Client: The target is the B5 domain of the phenylalanine--tRNA ligase beta subunit from Archaeoglobus fulgidus: LDVRFMEVDVDEVNSLLGLSLSAEEIKESLEKMRFSCEIEGEKLKVGIPPYRADIMHEWDVIEDVAIGYGYENITP

My starting antibody Fv is: VH: EVQLVESGGGLVQPGRSLRLSCTASGFTFEKYIMSWVRQAPGKGLEWVAEIWDKDSGYRTEYAESVKGRFTISRDDSKSIVYLQMNSLRTEDTALYYCTRVNEDFSRSGDGMITGMDVWGKGTTVTVSS VL: DIQMTQSPSSVSASVGDRVTITCRASQSISNYFNWYQQKPGKAPKLLIYAASTLQSGVPSRFSGSGSGTDFTLTISSLQPEDFASYFCQQMFSLPDTFGGGTKVEME

Predicted structure:
């Protein structure tokens, strides 16, 4: 069972979530959700756990950024 | 028979180091995430560290309380997980369990880690002056 | 970190009783939730994973329910070997965290 990788754009994360997270903050949020994550400029190379069959697109990963960042930390 | 056997615990002074070992048998060790969980006397369970399988790049994760001091590693050829514990503190005193983390894709919702399905009997670490 | 609040901390019960233990997560954890049994001097044993799925070899008198934040372990008819401590656990977000435990003891 090989780890899948996806590219995630920092600007797309922030646009979809309405936030201004740094690449490092996004990486930390994803690592809490057991993704691996390497910062490559304004993009992240994200390794998806083999058991996460529900992760099919970039926006699926972005949803997990919100979870790992914590909804308590997201002010409306 | 699936079995995990920990060793290497003992009594040490604060600031010293210990290395715990966990010998696995009865399963395809290299395919599993392995973890350490500790239980302080009269206290609940605290996750300490985990190490992923080879195909996942041997990723490691640590509890904040041990990050920078503890190092988890594995030797798949010997089916052993290690926990190198440096700069030990009195609050590290606990019974340390080695665990196997299981995955189930068949009945859980959106895929998941399905718990720690095998535990060793633990090895005791006492950090005291 | 996600806190797991378990209640009650102890329960006195007799063989044959129905026992219910609850666990609340400080935020939604979907069904990334497990129950463990621990007898004195022994390692924890996985009972239920994914909130409601029985681990192989666990008697059918054990059942789990809930999703999101509120989870329940039920023992439908308590047996002598069920006197033990029970712990919940989330594995949704690191660090993995455990509830404080519920001791089920003979009345």
């Amino acid at each position: 069972l090989d780890v899948r990788f996806m590219e995630v754009d920092v600007d797309e994360v922030n646009s979809l979530l309405g936030l201004s997270l740094s690449a490092e903050e996004i990486k930390e949020s994803l690592e809490k959700m057991r993704f691996s994550c390497e910062i490559e400029g304004e993009k992240l190379k994200v390794g998806i756990p083999p058991y996460r069959a529900d992760i099919m697109h970039e926006w699926d990963v972005i949803e997990d950024v919100a979870i790992g960042y914590g909804y308590e930390n997201i002010t409306p | 028979e699936v079995q995990l056997v920990e060793s290497g615990g003992g009594l040490v002074q604060p600031g010293r180091s210990l290395r715990l070992s966990c010998t696995a048998s009865g399963f395809t060790f290299e395919k599993y995430i392995m973890s350490w969980v500790r239980q302080a006397p009269g206290k609940g369970l605290e996750w300490v560290a985990e190490i992923w399988d080879k195909d996942s790049g041997y990723r490691t994760e640590y509890a904040e309380s041990v990050k920078g001091r503890f190092t988890i590693s594995r030797d798949d050829s010997k089916s052993i997980v290690y926990l190198q514990m440096n700069s030990l503190r009195t609050e590290d005193t606990a019974l340390y369990y080695c665990t196997r983390v299981n995955e189930d894709f068949s009945r859980s919702g959106d895929g998941m880690i399905t718990g720690m399905d095998v535990w060793g009997k633990g090895t005791t670490v006492t950090v005291s002056s | 970190d996600i806190q797991m609040t378990q209640s009650p901390s102890s329960v006195s019960a007799s063989v044959g009783d129905r026992v219910t233990i609850t666990c609340r997560a400080s935020q939604s954890i979907s069904n990334y939730f497990n129950w463990y049994q621990q007898k004195p001097g022994k390692a924890p044993k996985l009972l239920i994973y994914a909130a409601s799925t029985l681990q192989s070899g666990v008697p059918s008198r054990f059942s789990g329910s809930g999703s999101g934040t509120d989870f329940t372990l039920t023992i439908s008819s308590l047996q002598p070997e069920d006197f033990a401590s029970y712990f919940c656990q989330q594995m949704f977000s690191l660090p993995d965290t455990f509830g404080g435990g519920t001791k089920v003891e003979m009345e």

What does the site look like?

Consultant: Target Arg34 forms salt bridges with heavy Glu50 and light Asp96. Nearby, light Phe92 covers target Met33 and Ile67, while CDR-H3 lies against target Pro50 and Tyr51. Numbering is sequential along each chain, and residues not marked heavy or light are the target's. All structures and outcomes here come from computed predictions, not measurements.

Client: What does isoleucine in place of light Tyr32, in CDR-L1, do?

Consultant: It is predicted to bind better and becomes the baseline. Tyrosine only grazes Arg52, whereas isoleucine rests against Tyr51, whose ring may suit a compact hydrophobic neighbour. Light Ser93 also gains contact with Met33. Heavy Arg59 trades Ser36 and its Arg34 hydrogen bond for contact with Glu31, and heavy Phe105 leaves Tyr51.

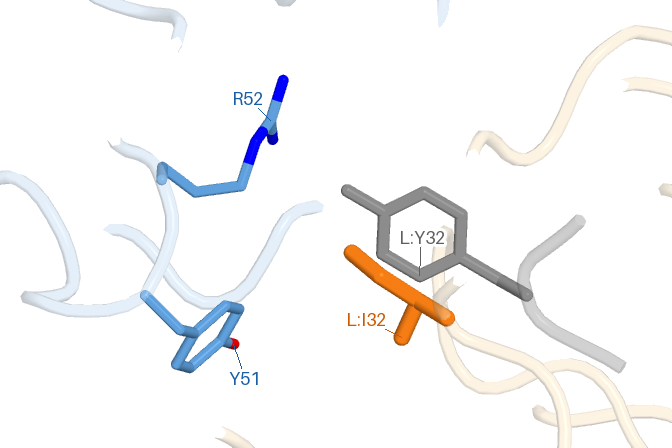
Isoleucine in place of light Tyr32 near Tyr51 and Arg52, with the old side chain gray, the new orange and target residues blue. Dashes in these pictures mark polar contacts in a single prediction; the text goes by what most predictions agree on, which may be fewer bonds.

Client: And phenylalanine in place of light Ile32?

Consultant: The modelled interaction gets weaker, so isoleucine stays. Phenylalanine keeps Tyr51 and even adds Arg52. With both aromatics trailing isoleucine, shape may matter more here than reach.

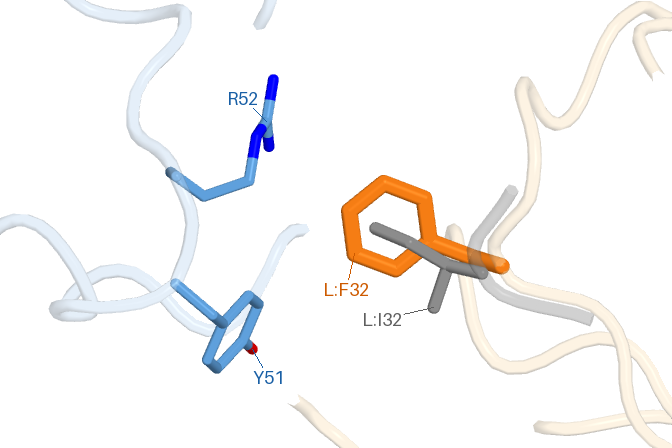
Phenylalanine in place of light Ile32, with target Tyr51 and Arg52.

Client: What about aspartate in place of light Ser93, in CDR-L3?

Consultant: That is a large predicted loss. Serine sits against Met33, but the aspartate variant has no reliable placement on the target. A negative charge may be unwelcome here.

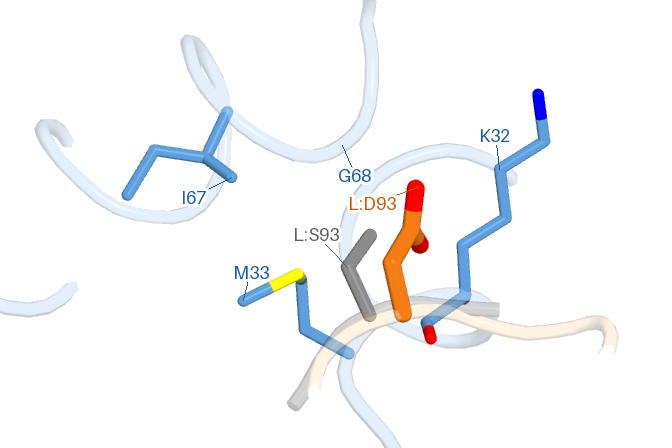
Aspartate in place of light Ser93, with target Lys32, Met33, Ile67 and Gly68.

Client: How does tryptophan in place of light Met91, in the same loop, fare?

Consultant: It is predicted to be advantageous and joins the baseline. Its backbone keeps the hydrogen bond to Arg34, and the broad ring now reaches Tyr51, plausibly burying more nonpolar surface. Heavy Arg59 also gains a hydrogen bond to the Glu31 backbone.

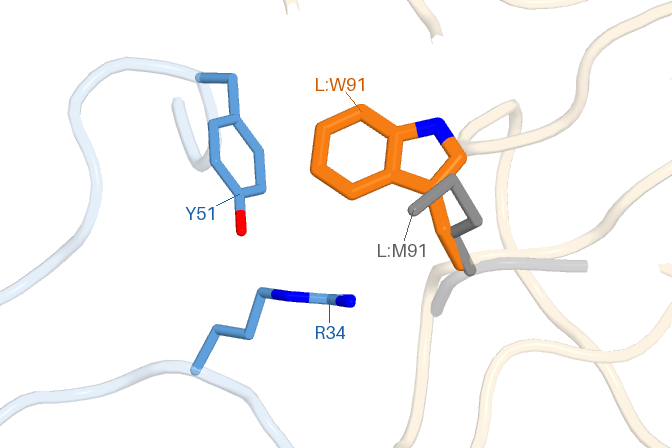
Tryptophan in place of light Met91, with target Arg34 and Tyr51.

Client: Suppose a round combines glutamine in place of heavy Ile113 in CDR-H3, aspartate in place of light Phe92, arginine in place of light Ser93 and serine in place of light Leu94.

Consultant: It is predicted to bind far worse, and nothing is kept. The original residues contact Tyr51, Met33, Ile67 and Lys32, among others; the variant has no dependable binding geometry. Making three hydrophobic side chains polar could explain this, but no single change can be blamed.

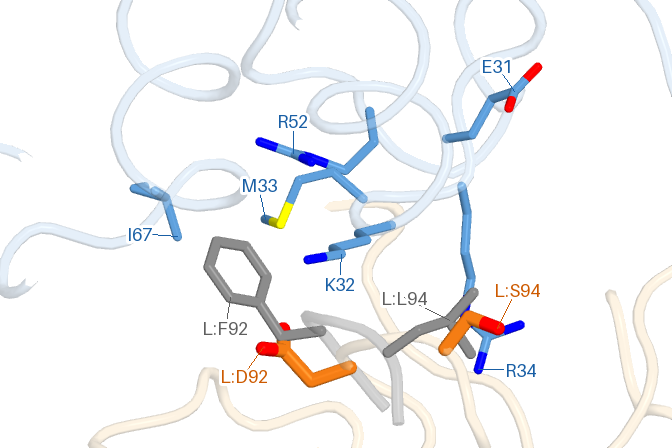
Serine in place of light Leu94 and aspartate in place of light Phe92, with target Lys32, Met33, Arg34 and Ile67.

Client: What of histidine in place of heavy Arg59, in CDR-H2, with aspartate in place of heavy Gly111, in CDR-H3?

Consultant: Together they give a predicted gain and carry forward. Histidine keeps contact with Glu31 but loses arginine's hydrogen bonds to the Glu31 and Phe35 backbones. Glycine brushes Leu1, while aspartate has no consistent partner. Heavy Trp52 newly meets Glu31, Phe35 and Ser36, which may compensate, though neither change can take the credit alone.

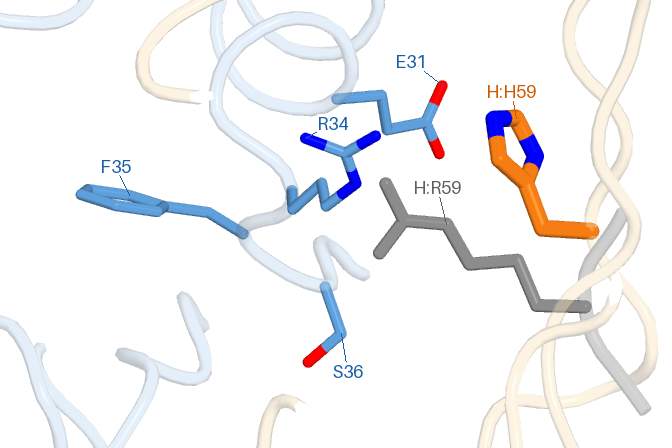
Histidine in place of heavy Arg59, with target Glu31, Arg34, Phe35 and Ser36.

Client: And phenylalanine in place of heavy Glu103, in CDR-H3?

Consultant: It is predicted to be tolerated, with no clear benefit, so the baseline stands. Both side chains lie against Tyr51, and an aromatic ring apparently adds little from this position.

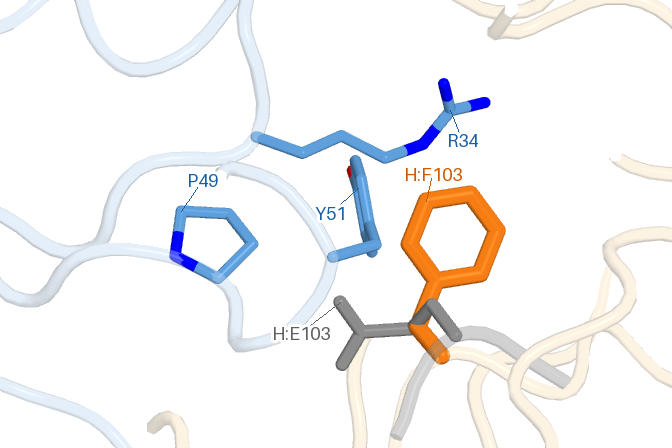
Phenylalanine in place of heavy Glu103, with target Arg34, Pro49 and Tyr51.

Client: What happens with valine in place of heavy Ile113?

Consultant: Predicted binding is about the same, and isoleucine remains. The shorter valine loses Pro50 but holds Tyr51, suggesting that this Pro50 contact is dispensable.

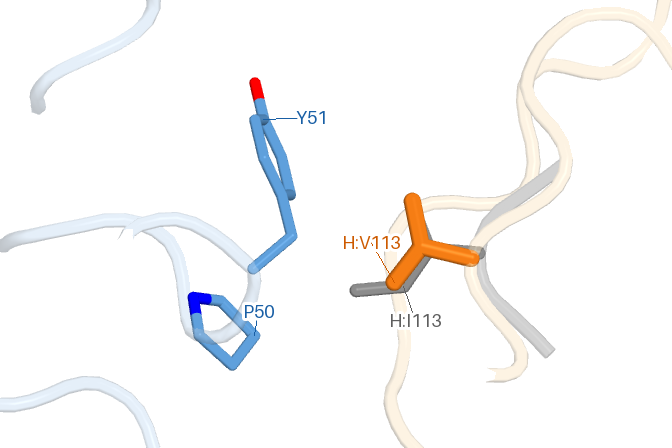
Valine in place of heavy Ile113, with target Pro50 and Tyr51.

Client: Now take leucine in place of heavy Ile33 in CDR-H1, aspartate in place of heavy Glu50 in CDR-H2, leucine in place of heavy Ile113 and phenylalanine in place of light Leu94.

Consultant: The set is predicted to be severely damaging and is dropped. In the baseline, heavy Glu50 pairs with Arg34, heavy Ile33 grazes it, light Leu94 flanks it and heavy Ile113 meets Pro50 and Tyr51. The variant cannot be placed with confidence. The shorter acid might fail to reach Arg34, but this round does not isolate it.

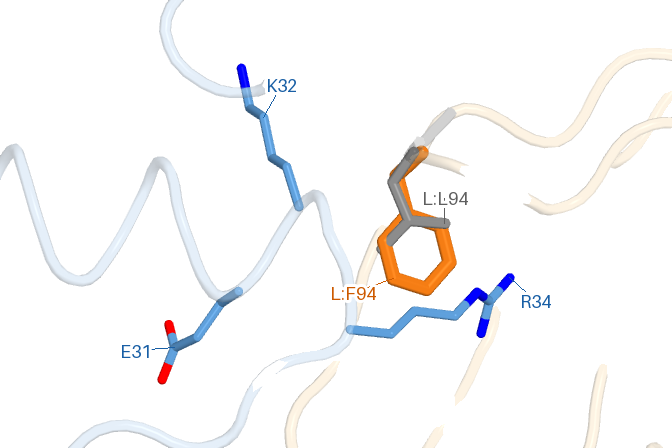
Phenylalanine in place of light Leu94, with target Glu31, Lys32 and Arg34.

Client: What about isoleucine in place of light Asp96, in CDR-L3?

Consultant: The modelled interaction gets much weaker, so aspartate stays. Its salt bridge with Arg34 gives way to a glancing contact, probably leaving the arginine's charge poorly compensated.

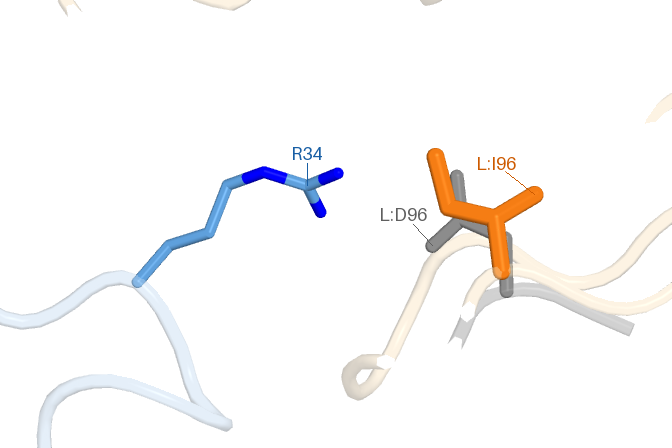
Isoleucine in place of light Asp96, with target Arg34.

Client: And asparagine in place of heavy Glu103?

Consultant: Predicted binding hardly moves, and the baseline holds. Glutamate lies against Tyr51, while asparagine only skims it and Pro50. Neither charge nor close packing seems important at this position.

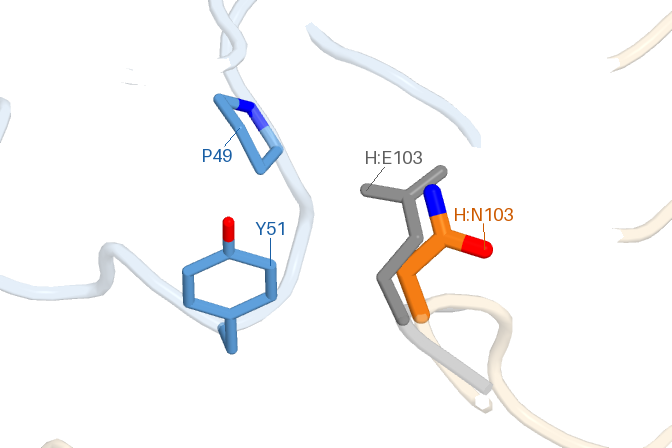
Asparagine in place of heavy Glu103, with target Pro49 and Tyr51.

Client: How about tryptophan in place of heavy Glu50 with asparagine in place of light Ser93?

Consultant: The pair is predicted to bind far more weakly and is set aside. The old residues engage Arg34 and Met33 respectively; the new ones yield no trustworthy complex. Bulky, neutral tryptophan cannot form the salt bridge, although asparagine may also contribute.

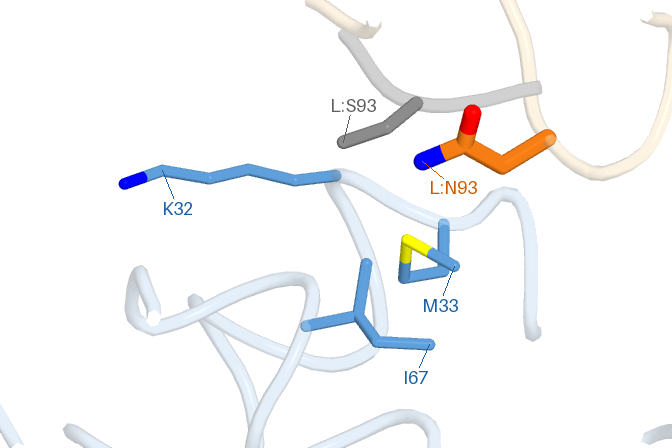
Asparagine in place of light Ser93, with target Lys32, Met33 and Ile67.

Client: And isoleucine in place of heavy Glu50 with glycine in place of heavy Ser106, in CDR-H3?

Consultant: The predicted loss is large, and neither is kept. No convincing arrangement emerges. The serine has no stable target contact, so losing the Arg34 salt bridge is the likelier cause, though glycine could loosen its loop.

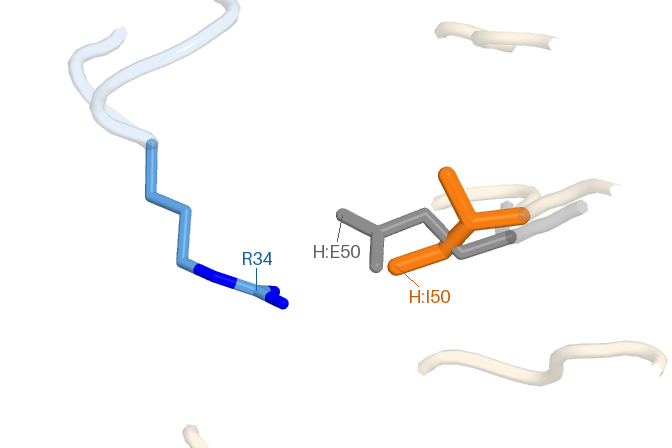
Isoleucine in place of heavy Glu50, with target Arg34.

Client: Consider arginine in place of heavy His59, serine in place of heavy Asp104 in CDR-H3, arginine in place of light Ser93 and phenylalanine in place of light Leu94.

Consultant: This combination is predicted to bind more tightly and becomes the baseline. Where serine meets only Met33, light Arg93 also reaches Lys32, Ile67 and Gly68, hydrogen bonding to the backbones of the latter two despite the like charge of Lys32. Light Phe94 preserves leucine's contacts with Lys32 and Arg34, and light Trp91 now leans on Arg34.

Heavy Arg59 recovers its bonds to the Glu31 and Phe35 backbones, while heavy Trp52 loses its added contacts. Heavy Ser104 gives up aspartate's faint touch on Leu1 and Pro50. Both light changes also appear in earlier sets predicted to be damaging, so a losing combination need not condemn each member.

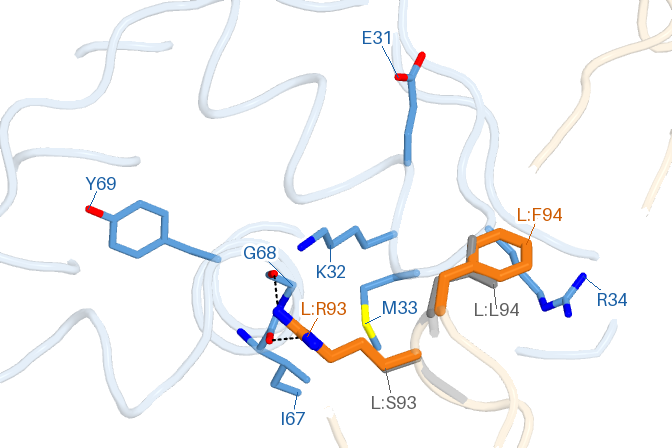
Arginine in place of light Ser93 and phenylalanine in place of light Leu94, with target Lys32, Met33, Arg34, Ile67 and Gly68.

Client: What does serine in place of light Arg93 do alone?

Consultant: It is predicted to bind worse, so arginine stays. Serine touches Lys32 and Met33 but loses Ile67 and Gly68. This isolates a benefit from arginine, whose reach and hydrogen bonds seem to outweigh any repulsion from Lys32.

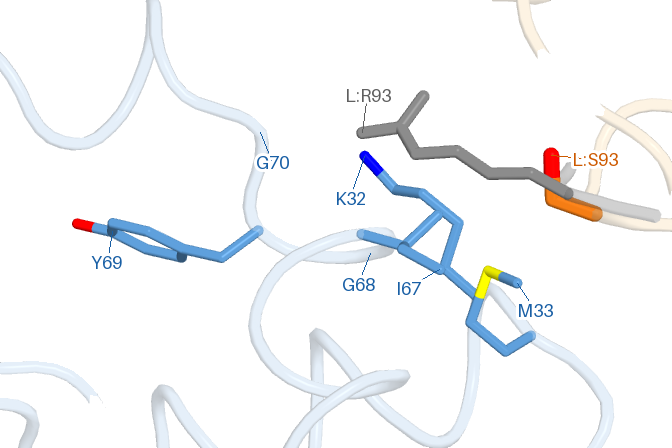
Serine in place of light Arg93, with target Lys32, Met33, Ile67 and Gly68.

Client: And aspartate in place of light Phe92?

Consultant: That is predicted to be highly damaging and is not kept. Phenylalanine covers Met33 and Ile67, whereas the aspartate variant finds no reliable fit. A small charged group probably suits this hydrophobic patch poorly.

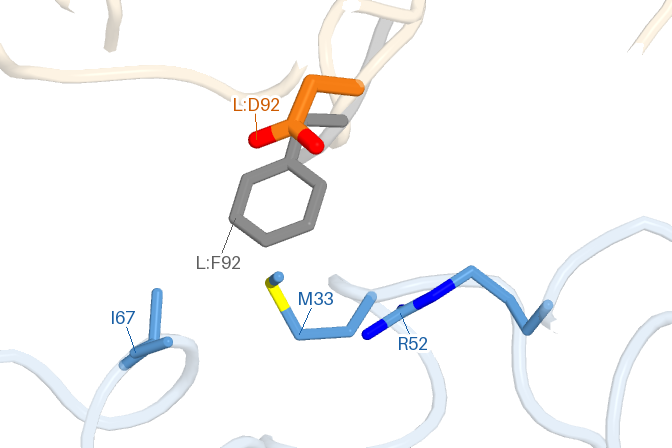
Aspartate in place of light Phe92, with target Met33, Arg52 and Ile67.

Client: Which design is best overall?

Consultant: The current baseline, which is predicted to bind far better than the start. It differs by heavy Ser104 and Asp111 and by light Ile32, Trp91, Arg93 and Phe94: VH: EVQLVESGGGLVQPGRSLRLSCTASGFTFEKYIMSWVRQAPGKGLEWVAEIWDKDSGYRTEYAESVKGRFTISRDDSKSIVYLQMNSLRTEDTALYYCTRVNESFSRSGDDMITGMDVWGKGTTVTVSS VL: DIQMTQSPSSVSASVGDRVTITCRASQSISNIFNWYQQKPGKAPKLLIYAASTLQSGVPSRFSGSGSGTDFTLTISSLQPEDFASYFCQQWFRFPDTFGGGTKVEME

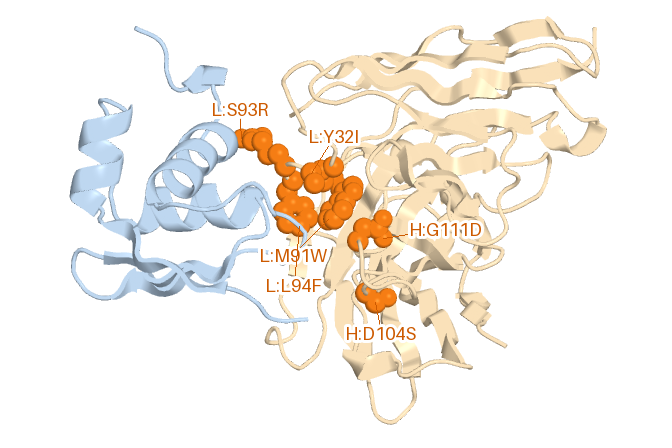
The final complex, with the target pale blue, the binder pale orange and side chains that differ from the start as orange spheres.

Client: So what does this target want from a binder?

Consultant: The predictions favor two acids around Arg34, heavy Glu50 and light Asp96, although only the latter is tested alone. They favor hydrophobic cover from light Phe92 over Met33 and Ile67, and from compact light Ile32 and broad light Trp91 against Tyr51. They also favor a long hydrogen bond donor, light Arg93, reaching the Ile67 and Gly68 backbones. Light position 94 bonds to Lys32 through its backbone with either leucine or phenylalanine.

Heavy position 103 is permissive, and heavy position 113 accepts valine. The predictions argue against removing either acid, putting aspartate at light position 92 or 93, or using phenylalanine or tyrosine at light position 32.